Tuning a nanobody against a SUKH-3 domain protein

A surface that mixes acidic side chains with exposed nonpolar ones poses a chemical problem. Covering nonpolar groups is generally favorable, but covering a carboxylate strips away water whose hydrogen bonds need replacing. The site considered here, on a SUKH-3 domain-containing protein from Actinomycetes, has both kinds of group. All structures and binding effects described are computed, not measured.

The target sequence: MATHERGHALLAAVGGLSIDPTNRVGPNFHNDEPFNLDPLAAGSGQRALAVEVETVLGGDYFPIGEWLSYSSVFLESRGRVVAAGMGWMWELGPTFEESLELAVCANRPLVCLHSDPGLEPWPS

The starting binder, a nanobody of 115 residues: EVQLVESGGGLVQAGESLRLSCAASGSIVRRNIMGWYRQPPGKQREGVAAIFSRDETKYAESVKGRFAISKANAKNTVYLQMNSLRPEDTAVYYCKVFVNRVLYWGQGTQVTVSS

Structure prediction before any mutation:
């Protein structure tokens, strides 16, 4: 499947990368949580959350890691990267490189794509 | 693995208060978002409140000013203080946490508010 091939290629190239920002307050949001790419994410049992993301947002999503200690990170077949967890889904960027820049630098506002029924989008 | 156990539900009359507790296994409350959800009879499950690792709180509009989420990190427990209860607050209440890529839910505790 094209999404799985893209995810596997990314993890083969940069799997094991861990970025832990030392600055607790970025210009647009708090980004003091690690961004981790995990070579084992494809086998991690994250399939149920991936299906939820696919159902809500459309498209095919491959787990590639975690961010914010409470979300999983997914690569979409066209290169979009999304983080999901705890009732929200966020866009990290249209490409892996832009998503990495957001996670490291907080250089753009964090965009909320979905919030569970009852919850307000966060950040708003 | 994480286990979440809710308690404190029951039958009360409108206007009364209840305090729900969610005891978590392990030392996860301090660093993770914890949340309360509810499922009213015949309706979909909906978010009620969340508390973030930095103690920021978020609430559903329907409960703002009446409900308060809090945590006791030393007890690894999250609370939901529910004041001025209304019949529409009747639901099974669940706590939820996302830890190491896994979503965990409690078994739920029934809250019934009679008019």
């Amino acid at each position: 499947m094209a999404t799985h091939e893209r995810g596997h290629a990314l993890l083969a190239a940069v799997g094991g990368l861990s970025i832990d920002p030392t600055n607790r307050v970025g210009p647009n949001f708090h980004n003091d949580e690690p961004f981790n790419l995990d070579p084992l994410a494809a086998g991690s049992g994250q399939r149920a959350l991936a299906v939820e993301v696919e159902t809500v947002l459309g498209g095919d999503y491959f787990p590639i890691g975690e961010w914010l200690s409470y979300s999983s990170v997914f690569l979409e077949s066209r290169g979009r990267v999304v983080a999901a967890g705890m009732g929200w889904m966020w866009e990290l960027g249209p490409t892996f490189e832009e998503s990495l820049e957001l996670a490291v630098c907080a250089n753009r506002p964090l965009v909320c794509l979905h919030s569970d029924p009852g919850l307000e989008p966060w950040p708003s | 693995e994480v286990q979440l156990v809710e308690s404190g539900g029951g039958l009360v009359q409108a206007g009364e208060s209840l305090r729900l507790s969610c005891a978590a296994s392990g030392s996860i409350v301090r660093r993770n978002i914890m949340g309360w959800y509810r499922q009213p009879p015949g309706k979909q499950r909906e978010g009620v409140a969340a508390i973030f690792s930095r103690d920021e709180t978020k609430y559903a509009e329907s409960v703002k000013g009446r409900f308060a989420i809090s945590k006791a990190n030393a007890k690894n427990t999250v609370y939901l203080q529910m004041n001025s209860l209304r019949p529409e607050d009747t639901a099974v209440y669940y706590c939820k946490v996302f830890v190491n890529r896994v979503l965990y839910w409690g078994q739920g505790t029934q809250v019934t508010v009679s008019s």

Numbering runs sequentially along each chain, without an antibody scheme. Each variant is built on and compared with the baseline, the best design so far. The first baseline is the starting nanobody, which cannot be placed on the target with confidence.

With R54Q + R101E, binding is expected to decrease relative to the baseline. The binder gives up arginines in two of its binding loops, CDR2 and CDR3, and gains a carboxylate. That shift in charge may suit an acidic surface poorly, but neither design has a reliable pose, so no contact confirms the idea. Both mutations are dropped.

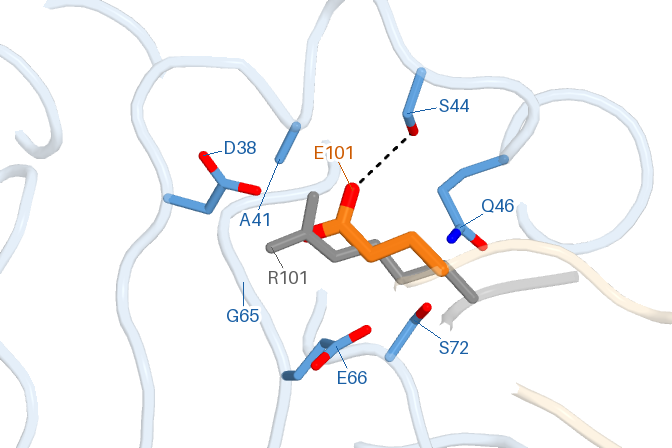
R101E is shown near target Asp38 and Glu66, with the old side chain gray, the new one orange and target residues blue. Throughout, dashed lines are the polar contacts of just the one model drawn; the description keeps to bonds found in a majority of the models.

Following R101Y, predicted binding is greatly enhanced. The nanobody now takes a defined pose, in which its CDR3 Tyr101 hydrogen-bonds to target Asp38 and lies against that residue, Gly65 and Glu66. Arginine might seem the natural partner for two acids, but this spot apparently prefers a flat ring that covers surface while offering a neutral hydroxyl. The variant becomes the baseline.

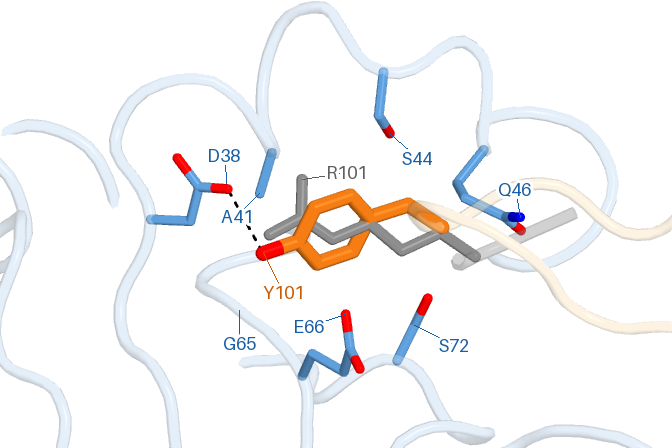
R101Y is shown with target Asp38, Gly65 and Glu66.

Set against the baseline, R31F + N32Q + M34I + Y101R is predicted to do far worse. No dependable pose remains. In the binder's CDR1, Arg31 and Met34 only graze the target beforehand and Asn32 has no lasting contact, whereas Tyr101 holds target Asp38. Losing the tyrosine is the likeliest cause, though the four changes are not separated here. None is kept.

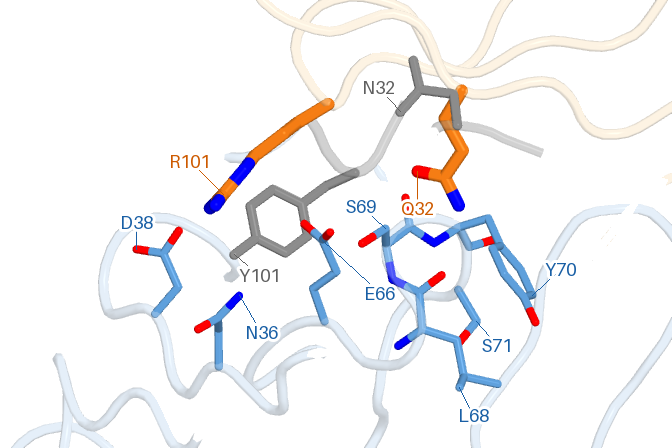
Y101R and N32Q are laid onto the earlier design's pose, near target Asp38, Glu66 and Tyr70.

What is modeled next is Y101K + V102T, and it appears to impair binding severely. The binder again loses its defined placement. Its Val102 only brushes target Gln46 in the baseline, so suspicion falls mainly on position 101, where a flexible, charged lysine cannot reproduce the packing of a ring. The baseline stands.

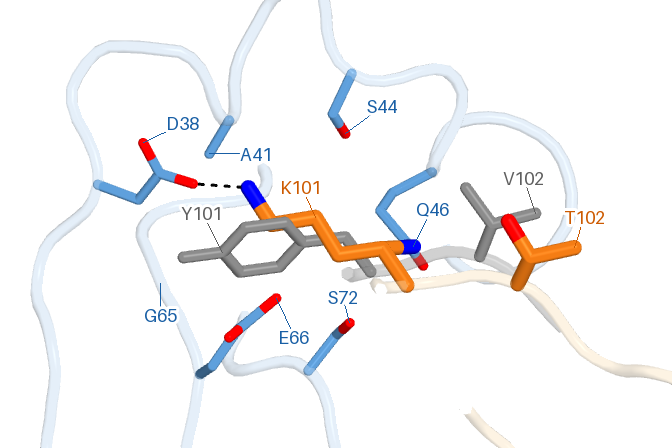
Y101K and V102T are shown with target Asp38, Gln46 and Glu66.

The complex formed with N32F + S53A + R54A + K96T is predicted to be much looser than the baseline's. The alanines remove two polar links from CDR2: the hydrogen bond from Ser53 to target Glu33 and the salt bridge from Arg54 to target Asp32. Threonine also shortens binder residue 96, which rests on target Met86, and phenylalanine adds bulk at 32. Without a trustworthy pose the blame cannot be divided, and the set is discarded. Evidently Tyr101 alone does not secure the complex.

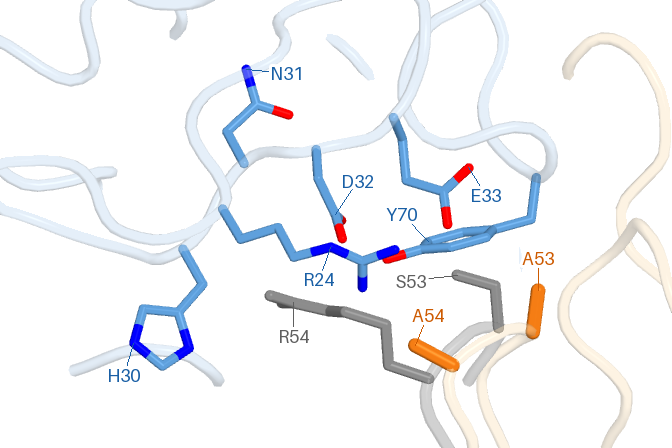
R54A and S53A are laid onto the earlier design's pose, near target Asp32 and Glu33.

K96R leaves the binder about as sticky toward the target as before, by prediction. At the base of CDR3, arginine keeps the contact with target Met86 and adds salt bridges to target Glu52 and Asp116. Meanwhile binder Phe98 loses its packing against target Tyr70 and Met86. The gains and losses may cancel, which is a reason to look beyond the mutated residue. Lys96 stays in the baseline.

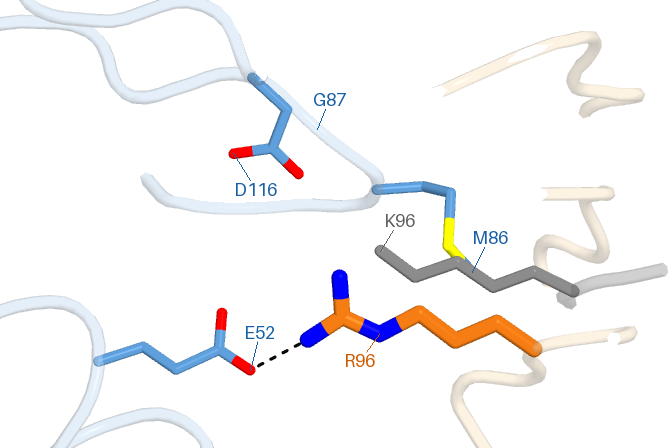
K96R is shown with target Glu52, Met86 and Asp116.

With R54V + K58L + F98L + L103F, binding is expected to fall sharply. All four positions engage the target in the baseline. Binder Arg54 pairs with target Asp32, Lys58 lies against target Trp88 and Trp122, Phe98 covers target Tyr70, Ser71, Ser72 and Met86, and Leu103 meets target Leu49. Changing them together leaves no credible pose and no way to single out a cause, so the baseline is unchanged.

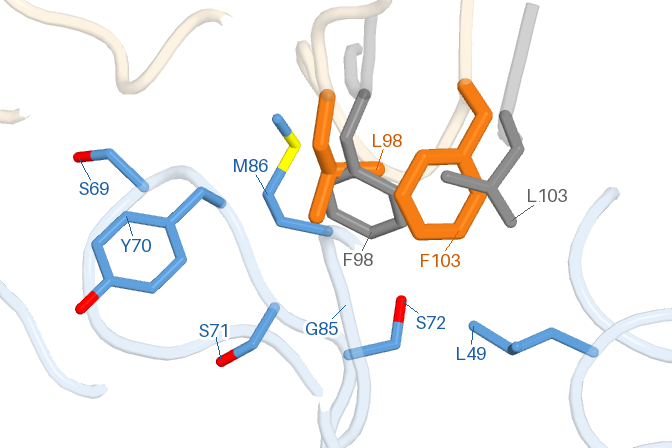
F98L and L103F are shown with target Leu49, Tyr70 and Met86.

Following F52Y, computed binding is reduced. In CDR2, Phe52 sits among the target's aromatic Tyr70, Trp88 and Trp122. Tyrosine keeps the first two contacts and adds a hydrogen bond to the backbone of target Met86, but loses Trp122. In this setting the new bond may not repay the lost packing and the cost of taking a hydroxyl out of water. The variant is set aside.

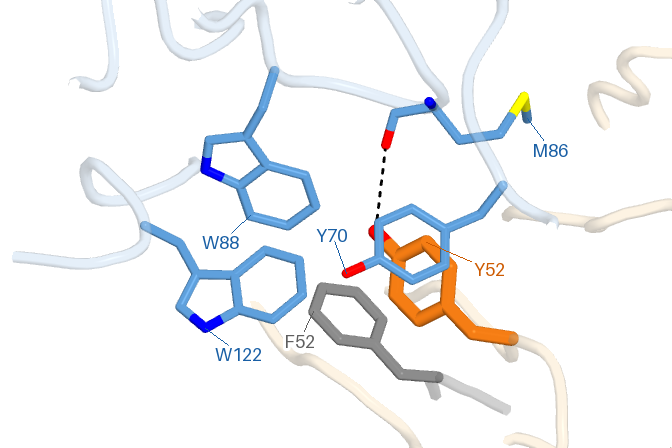
F52Y is shown with target Tyr70, Met86, Trp88 and Trp122.

Compared with the baseline, F98L + V102A is predicted to do better. Binder Leu98 trades the phenylalanine's contacts for target Leu49 and Gly85, and Ala102 settles against target Gln46, which valine only skims. Binder Tyr101 gains packing with target Pro63 and Ser72 while losing it with Glu66, and the salt bridge from binder Arg54 to target Asp32 disappears. Smaller side chains may let CDR3 seat more closely, though neither mutation is tested alone. Both are carried forward.

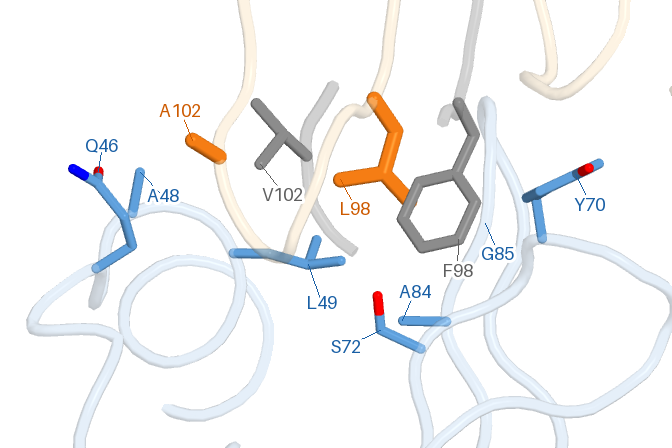
F98L and V102A are shown with target Gln46, Leu49 and Gly85.

The modeled change is now R30I, and it appears to leave binding essentially unaffected. Neither arginine nor isoleucine at this CDR1 position keeps up any contact with the target, which probably explains why so large a chemical change matters so little. It is not adopted.

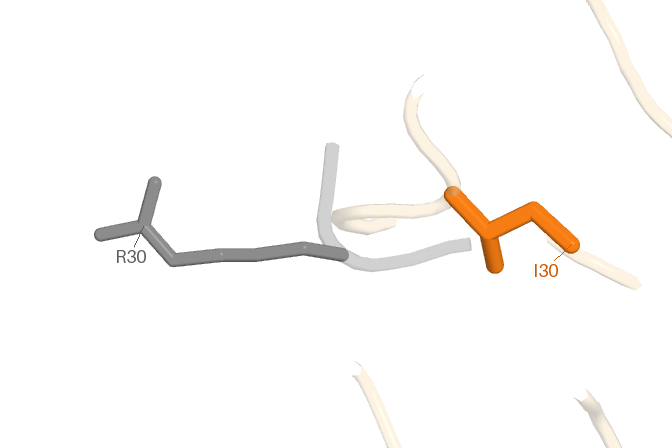
R30I is shown with no target residue near enough to draw.

The complex bearing R31I + E56M + K96F + Y101K is computed to be far looser than the baseline's. Its pose becomes uncertain. In the baseline, binder Tyr101 bonds to target Asp38, nestles against target Ala41, Pro63, Ser72 and Phe74, and shares a backbone hydrogen bond with target Leu49. Lysine plausibly fits this largely uncharged niche badly. Binder Arg31 and Glu56 make only glancing contacts, but Lys96 leans on target Met86, and any of those replacements could add to the damage. All are dropped.

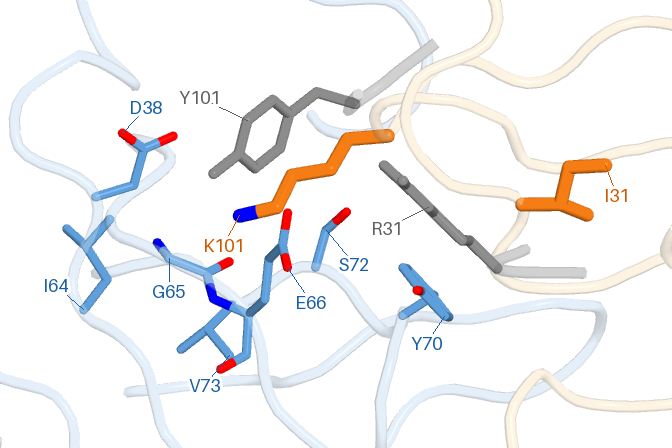
Y101K and R31I are laid onto the earlier design's pose, near target Asp38, Tyr70 and Ser72.

L103V renders the binder stickier toward the target in the prediction. Leucine at this CDR3 position touches target Leu49, while valine meets both Ala48 and Leu49 on the same helix. Binder Leu98 and framework Tyr37 also come to rest on target Met86. The shorter side chain seems to allow a closer fit for its neighbors, and this variant becomes the baseline.

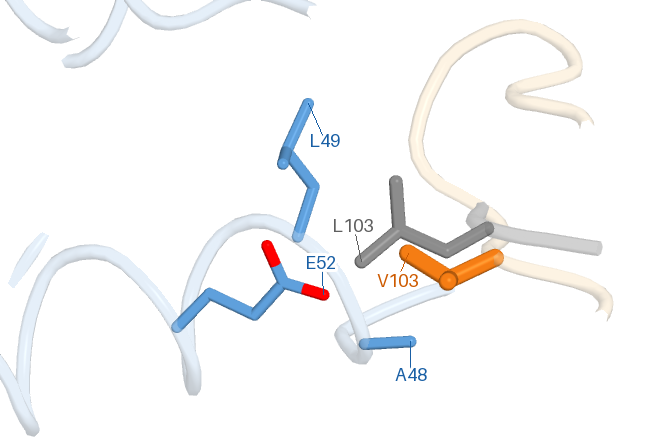
L103V is shown with target Ala48, Leu49 and Glu52.

With V97I, binding is expected to stay roughly level with the baseline. Both side chains at this CDR3 position barely reach target Met86, so the extra carbon apparently finds little to cover. The baseline keeps valine.

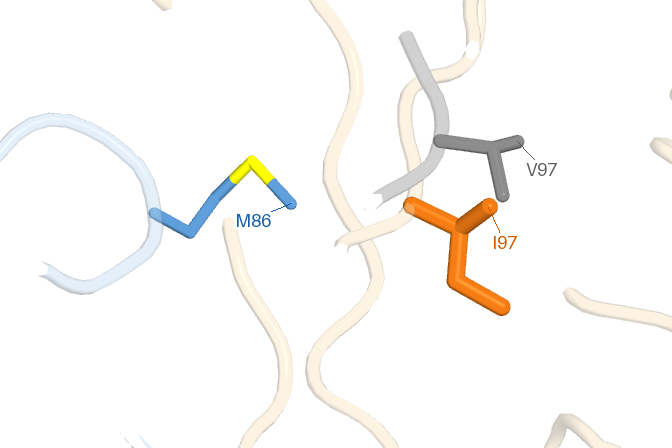
V97I is shown with target Met86.

Following I33P + F52Y + K96R + V97Y, predicted binding is enhanced. In CDR1, Pro33 keeps isoleucine's contact with target Met86 but releases target Tyr70. Binder Arg31 now packs against that tyrosine, and binder Asn32 bonds to its backbone. Binder Tyr52 leaves target Tyr70 and Trp88 for Ser69, Gly85, Met86 and Trp90, and this time it bonds to the Met86 backbone while retaining Trp122. Binder Ser53 gains a hydrogen bond to target Glu33, although binder Arg54 and Tyr101 lose packing with target Glu33 and Gln46, respectively.

In CDR3, Arg96 preserves the contacts that lysine makes by this stage, a salt bridge to target Glu52 and packing with target Met86, and Tyr97 stays as marginal as valine. Made singly on an earlier baseline, F52Y is unfavorable and K96R neutral, so context seems to matter. Proline may reshape CDR1 to accommodate the tyrosine, but no variant isolates that effect. All four mutations are carried forward.

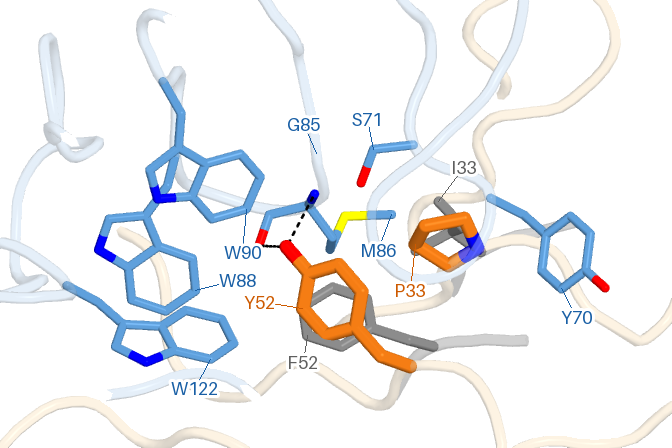
F52Y and I33P are shown with target Tyr70, Met86, Trp90 and Trp122.

Against this baseline, L98D is predicted to do worse. Binder Leu98 lies on target Leu49, Gly85 and Met86. Aspartate retains only Met86, adding a hydrogen bond to its backbone. Elsewhere, binder Asn32 and Tyr52 lose their bonds to the target backbone, and binder Tyr37 comes off Met86. A carboxylate is probably costly to bury in this greasy patch, and leucine is retained.

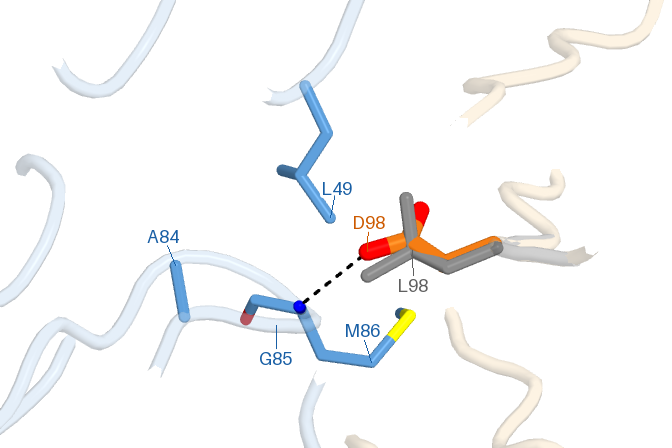
L98D is shown with target Leu49, Gly85 and Met86.

When Y101R is modeled, it appears to impair binding drastically. The baseline's Tyr101 bonds to target Asp38 and fits against target Ala41, Pro63, Gly65 and Ser72, but with arginine no convincing pose survives. Because this mutation comes alone, it shows that the accumulated changes do not make up for the tyrosine, which stays.

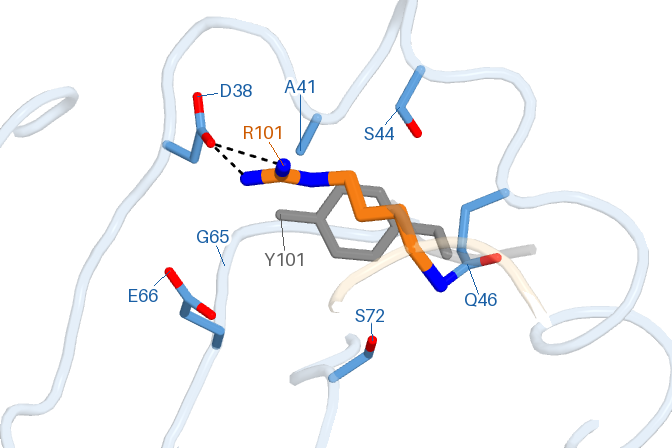
Y101R is shown with target Asp38, Ala41, Gly65 and Ser72.

The best design overall carries I33P + F52Y + K96R + V97Y + F98L + R101Y + V102A + L103V. It is predicted to bind far better than the starting nanobody, through a confidently modeled interface.

Its sequence: EVQLVESGGGLVQAGESLRLSCAASGSIVRRNPMGWYRQPPGKQREGVAAIYSRDETKYAESVKGRFAISKANAKNTVYLQMNSLRPEDTAVYYCRYLVNYAVYWGQGTQVTVSS

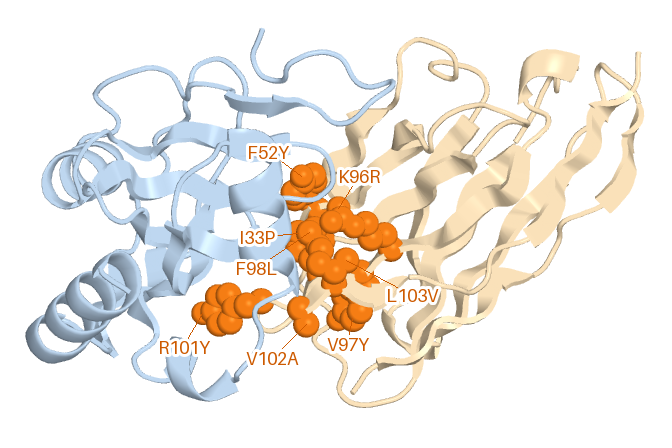
The whole final complex is shown with the target pale blue, the binder pale orange and side chains that differ from the start as orange spheres.

Above all, the predictions favor tyrosine at binder position 101, combining ring packing with a hydrogen bond to target Asp38. Around it they favor modest nonpolar side chains: Leu98 and Ala102, adopted as a pair, and Val103, which between them cover target Gln46, Ala48 and Leu49. Target Met86 is a second hub, surrounded by binder Pro33, Tyr37, Ala50, Tyr52, Arg96 and Leu98. Position 52 is served by an aromatic ring, with tyrosine favored only alongside its accompanying mutations.

The favored design also gives target acids specific partners: binder Ser53 for Glu33, Arg54 for Asp32, Asn32 for Glu66, Tyr37 for Asp116, and a positive side chain at 96 for Glu52. Binder Lys58 covers target Trp88 and Trp122. The predictions argue against charged residues at 101, aspartate at 98, and replacing several established contacts at once with side chains that cannot make them. They favor matching each side chain to its immediate surroundings, since a nearby acid does not by itself call for a positive charge.